The surface this antibody Fv covers on the Rho-binding antiterminator of a Saprospiraceae bacterium combines exposed strand backbone, a leucine patch and loops rich in charged residues. All structures here are predicted, and every verdict on binding is computed from them, not measured.

Target: MPDRTPYRPISCSFYDELELAALQQRLCLVHFRDEEGGELRVQSRIRQLLTRDGEEFLQLDTGEWVRLDRLIAIDDKRLEHYC

Starting Fv: VH: QVQLQQSGAELVKPGASVKLSCKASGYDFTFRLSYWVKQRPGQGLEWIGEIRISDGETNFNEKFKSKATLTVDKSSSTAYMQLSSLTSEDSAVYYCTRFDYEEYWGQGTLVTVSA VL: DIQMTQSPASLSVSVGETVTITCRASENTRGGLAWYQQKQGKSPQLLVYAHPHFADGVPSRFSGSGSGTQYSLKINSLQSEDFGSYYCQHIRGLTWTFGGGTKLEIK

Numbering runs sequentially along each chain. Binder residues carry VH or VL, and all others belong to the target.

How would VL p.Gly31Asn, replacing a CDR-L1 glycine that only grazes Thr62, change engagement with the target? It strengthens predicted engagement, and the mutation is kept. The asparagine rests against Thr62 and hydrogen-bonds to its backbone, probably anchoring a loop that glycine could hardly reach.

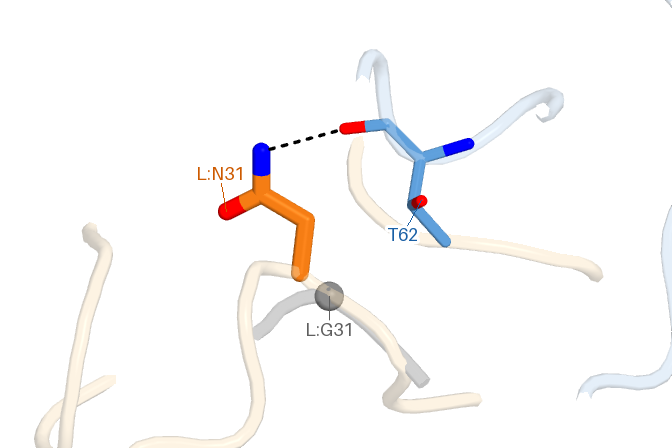
VL p.Gly31Asn beside Thr62, with the old residue gray, the new one orange and the target blue. Here and below, any dashes link polar atoms that lie close in one sampled model; only those that persist from model to model count as bonds in the text.

VH Arg32 pairs with Asp75 near Arg26, VL His53 hydrogen-bonds to Arg47 and Asp61, and VL Trp96 lies against Leu29 and Arg41. Is the variant combining VH p.Arg32Tyr and VL p.His53Phe/p.Trp96Asp a weaker or stronger partner? Far weaker, the prediction suggests, and it is dropped. No reliable pose emerges, so contacts cannot explain the result, though putting a charge beside a leucine is a plausible cost.

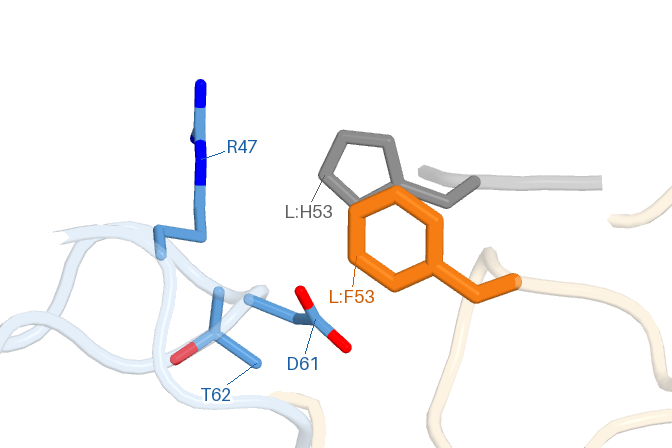
VL p.His53Phe with Arg47, Asp61 and Thr62.

Is the binder improved by VH p.Phe31Gly with VL p.His53Ser, which remove a ring lying on Asp76 and the histidine bonded to Arg47 and Asp61? It appears so in the model, and both are kept. The glycine skims Asp75 and Asp76, while the serine makes no lasting contact. These reduced contacts do not explain the gain, though an acidic loop may be a poor neighbor for phenylalanine.

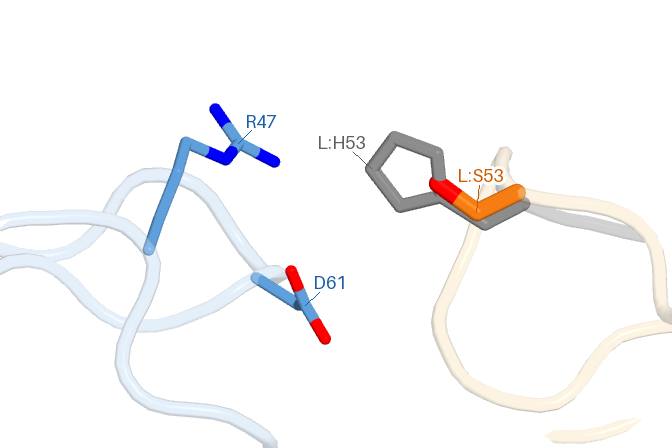
VL p.His53Ser with Arg47 and Asp61.

VH Arg32 now touches Arg26 and bonds to Asp75 and the Leu27 backbone, while VL Arg92 lies along Leu40 and Val42 and pairs with Glu64. Does VH p.Arg32Ser with VL p.Arg92Leu leave binding unchanged? No, predicted binding goes down. The serine has no steady partner, and the leucine meets Phe32 and Val42. That nonpolar contact probably cannot repay the lost salt bridges.

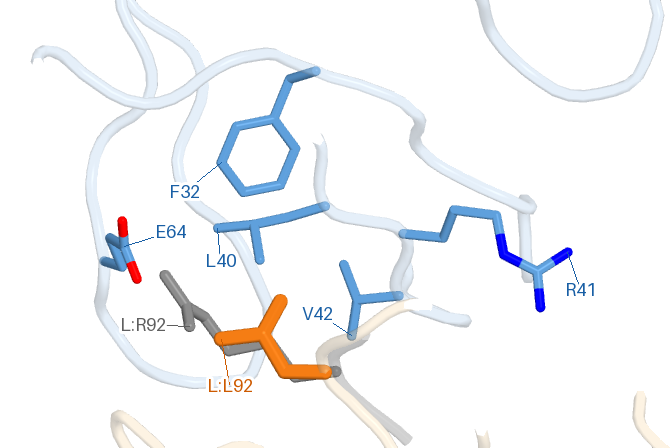
VL p.Arg92Leu among Phe32, Leu40, Val42 and Glu64.

VH Thr30 brushes Asp76, VL Arg30 pairs with Glu35 and Glu64, and VL Gly93 bonds backbone to backbone with Arg41. Can you tell how binding shifts, if at all, with VH p.Thr30Ile and VL p.Arg30Tyr/p.Gly93Ala? It is predicted to shift sharply downward. The isoleucine and alanine preserve the earlier contacts, but the tyrosine merely grazes Thr62. Losing the charge that faced the glutamates is the likeliest cause, although it is not tested alone.

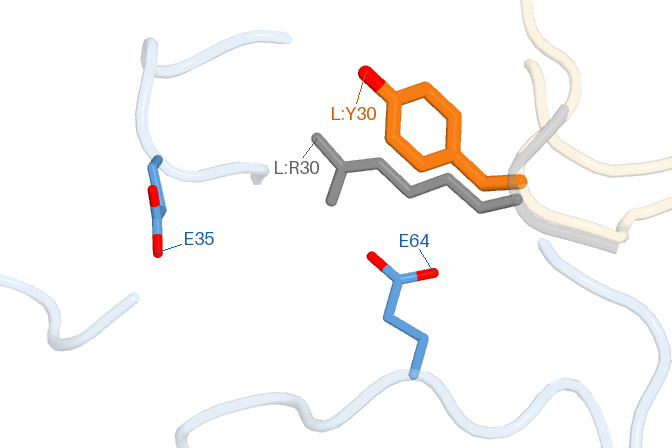
VL p.Arg30Tyr with Glu35 and Glu64.

VH Arg32 still holds Asp75 and Leu27, VH Leu33 sits on Leu29, and VH Arg52 leans on Asp76. Does the Fv bind better with VH p.Arg32Asn/p.Leu33Val/p.Arg52Leu? No, modelled binding is worse. The valine keeps Leu29, but the asparagine and new leucine scarcely reach the target. Removing both arginines may leave the acidic loop poorly matched.

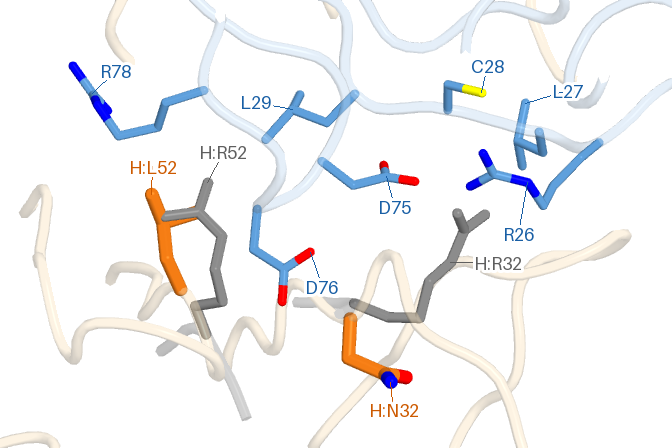
VH p.Arg32Asn/p.Arg52Leu with Arg26, Leu27, Asp75, Asp76 and Arg78.

In CDR-H3, VH Phe99 contacts Leu27 and Gln43, and VH Tyr101 lies against Arg26. How would VH p.Phe99Leu/p.Tyr101Gly change engagement? It strengthens computed engagement, giving a new best design so far. The leucine nestles against Leu27 and Leu29, and the glycine forms a backbone hydrogen bond with Leu27. Shedding the rings plausibly lets the loop settle closer to the leucine patch.

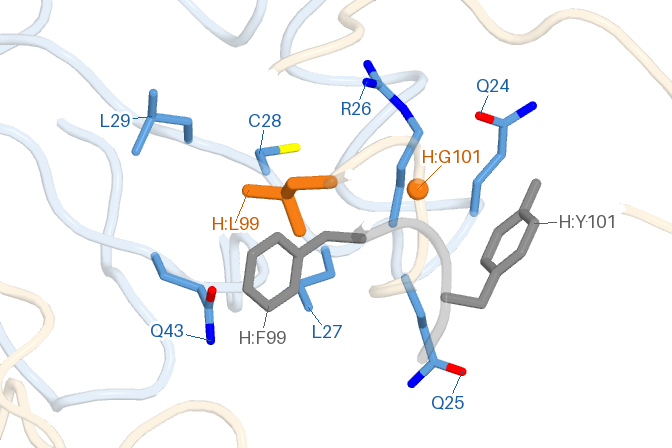
VH p.Phe99Leu/p.Tyr101Gly with Arg26, Leu27, Leu29 and Gln43.

VH Asn59 just reaches Arg41, and VL Ser53 now rests on Asp61. Does VH p.Asn59Ser with VL p.Ser53Leu make a weaker or stronger partner? Weaker, by prediction. Both positions keep their contacts, but VL Tyr49 loses its hold on Leu27, Gln43 and Asp61. A bulky nonpolar group beside the aspartate may disturb that neighboring tyrosine.

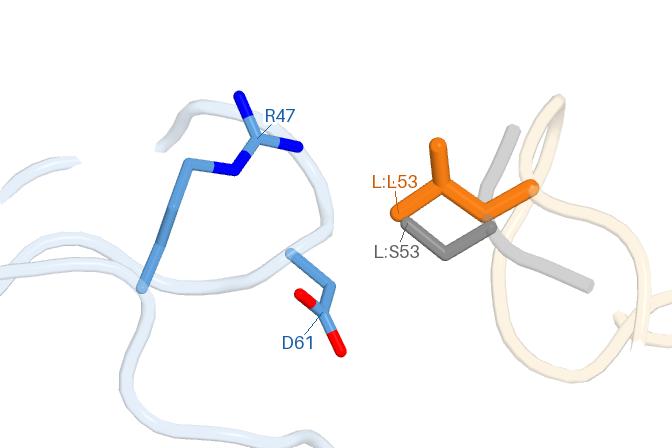
VL p.Ser53Leu with Arg47 and Asp61.

In the best design so far, VH Arg32 and VH Ile53 lack stable contacts, while VL Ile91 touches Gln43 and bonds to its backbone. Is the binder improved by VH p.Arg32Asn/p.Ile53Thr with VL p.Ile91Gln? The prediction says so, and all three carry forward. The asparagine and threonine both hydrogen-bond to Asp76, and the glutamine preserves the Gln43 contacts. VH Arg52 also gains bonds to target His31 and the Asp75 backbone. This polar network probably helps, and it may explain why the same asparagine fared differently in the variant lacking VH Arg52.

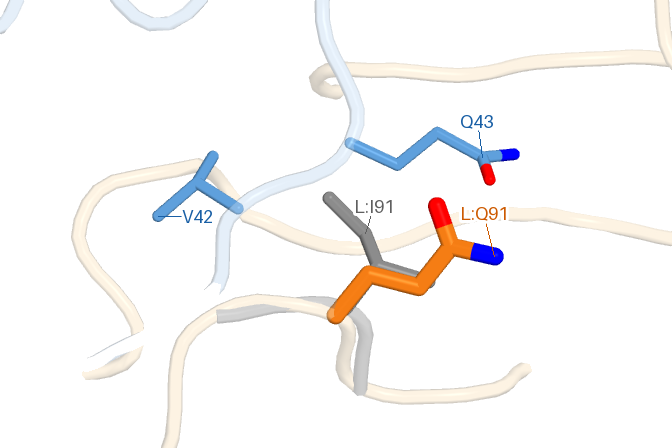
VL p.Ile91Gln with Val42 and Gln43.

VH Gly31 skims Asp76, VH Arg52 sits in that network, and VL Gln91 holds Gln43. Does VH p.Gly31His/p.Arg52Leu with VL p.Gln91Trp leave binding unchanged? No, expected binding falls steeply. The histidine makes only glancing contact, the tryptophan keeps Gln43 and adds Leu27, and the leucine abandons the arginine's hydrogen bonds. That loss is a likely cause, though the tryptophan may also crowd VL Tyr49, which comes off Leu27.

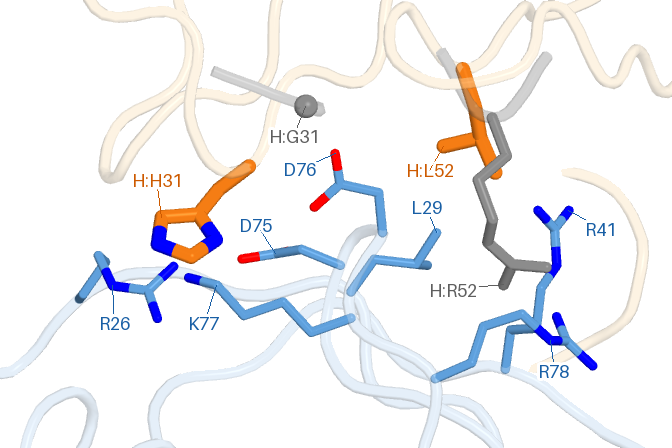
VH p.Gly31His/p.Arg52Leu with Leu29, Arg41, Asp75, Asp76 and Arg78.

Can you say how binding shifts, if at all, with VH p.Asp100Gly, which removes the aspartate paired with Arg26? It doesn't shift appreciably in the model, so the aspartate stays. The glycine only brushes Leu27 and Asp75. The salt bridge may be worth little, or new hydrogen bonds from VL Gln91 and VL Leu94 may compensate.

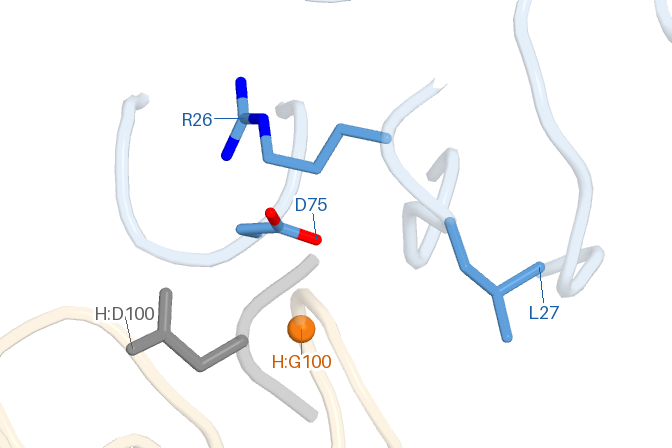
VH p.Asp100Gly with Arg26, Leu27 and Asp75.

Does the Fv bind better with VH p.Leu33Tyr, replacing a leucine that contacts Leu29 and Asp75? No, predicted binding is about the same, and the leucine stays. The tyrosine still covers Leu29, suggesting that either side chain supplies enough nonpolar surface.

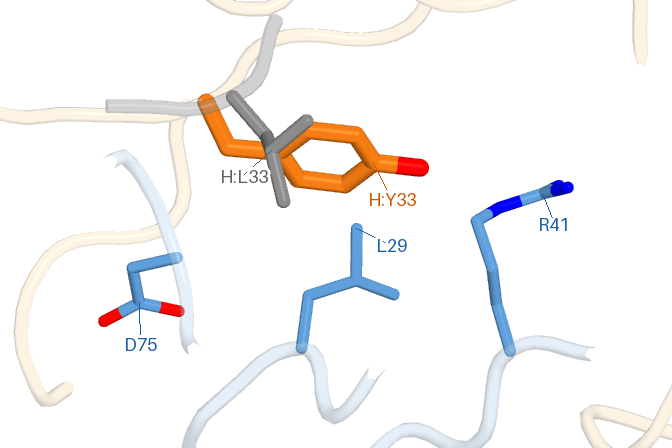
VH p.Leu33Tyr with Leu29, Arg41 and Asp75.

VH Glu50 forms a salt bridge with Arg41, and VH Leu99 fits against Leu27, Cys28, Leu29 and Gln43. How would VH p.Glu50Pro/p.Leu99His change engagement? It weakens modelled engagement. The histidine stays on the patch and adds hydrogen bonds to Gln43, Asp75 and the Leu27 backbone, but the proline gives up the salt bridge. The lost charge, strain from proline or burial of a polar ring could each outweigh those additions.

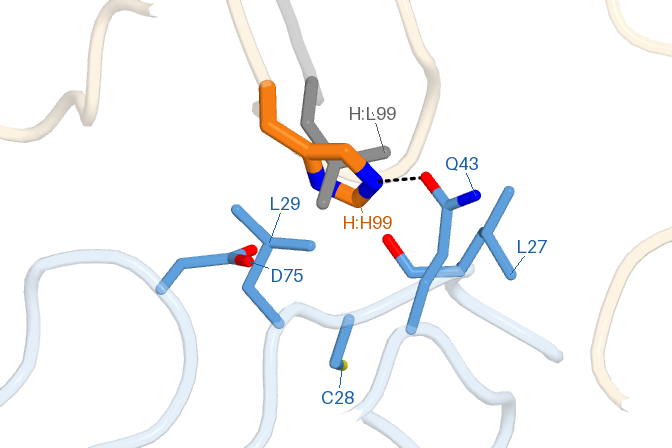
VH p.Leu99His with Leu27, Cys28, Leu29, Gln43 and Asp75.

VL Arg30 pairs with Glu64, while VL Leu94 hardly meets Glu39 and Arg41. Is the VL p.Arg30Pro/p.Leu94Asn variant a weaker or stronger partner? Much weaker, it appears from the prediction. The asparagine hydrogen-bonds to Arg41, but the proline only skims Thr62, and VL Gln91 loses its backbone bond to Gln43. Removing VL Arg30 is again suspect, and proline may also distort the loop.

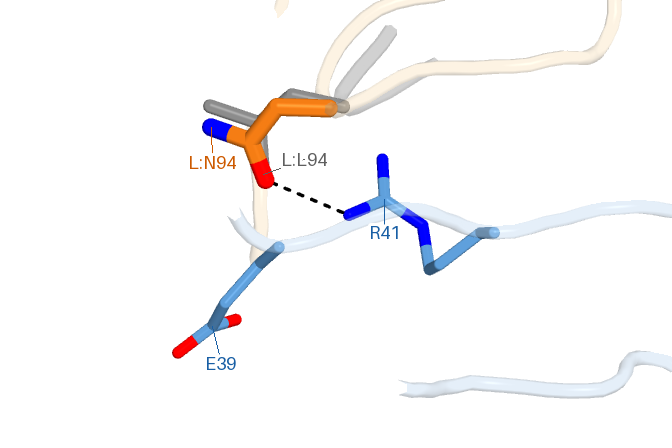
VL p.Leu94Asn with Glu39 and Arg41.

Is the binder improved by VH p.Gly31Tyr/p.Asp55Thr, at positions that lightly touch Asp76 and Arg78, respectively? It appears not; computed binding hardly changes, and neither mutation is kept. The tyrosine finds no steady partner and the threonine just grazes His81, so both probably sit at the rim.

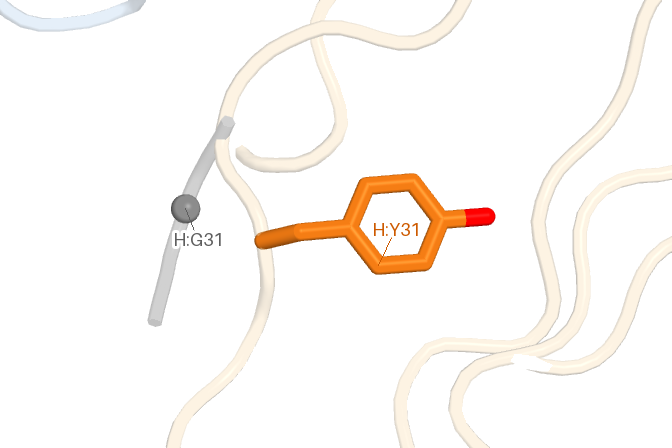
VH p.Gly31Tyr, with the old binder laid onto the new pose and no target residue close enough to draw.

The best design overall carries VH p.Phe31Gly/p.Arg32Asn/p.Ile53Thr/p.Phe99Leu/p.Tyr101Gly and VL p.Gly31Asn/p.His53Ser/p.Ile91Gln. It is predicted to bind far better than the start, with a confidently modelled interface.

Final Fv: VH: QVQLQQSGAELVKPGASVKLSCKASGYDFTGNLSYWVKQRPGQGLEWIGEIRTSDGETNFNEKFKSKATLTVDKSSSTAYMQLSSLTSEDSAVYYCTRLDGEEYWGQGTLVTVSA VL: DIQMTQSPASLSVSVGETVTITCRASENTRNGLAWYQQKQGKSPQLLVYAHPSFADGVPSRFSGSGSGTQYSLKINSLQSEDFGSYYCQHQRGLTWTFGGGTKLEIK

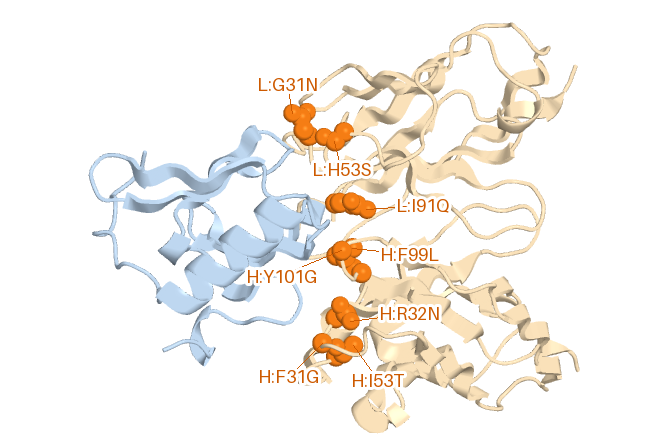
The final complex, with the target pale blue, the binder pale orange and side chains that differ from the start as orange spheres.

Against this target, the predictions favor a compact nonpolar center: leucine at VH 99, leucine or tyrosine at VH 33, and VL Trp96 around Leu29, with VL Tyr49 on Leu27. Backbone hydrogen bonds flank it, joining VH Gly101 to Leu27, VL Gly93 to Arg41 and VL Gln91 to Gln43.

Around that center, they favor polar and charged partners: VH Asn32, VH Arg52 and VH Thr53 at Asp75 and Asp76, VL Asn31 at Thr62, VL Arg30 and VL Arg92 at Glu64, and VH Glu50 at Arg41. Only VL Asn31 shows its predicted benefit in isolation, so the other preferences are inferred from contacts and combined mutations. With that caution, the predictions argue against stripping the charge from VL Arg30, VL Arg92, VH Arg52 or VH Glu50, placing bulky nonpolar residues at VL 53, or putting polar side chains on the leucine patch.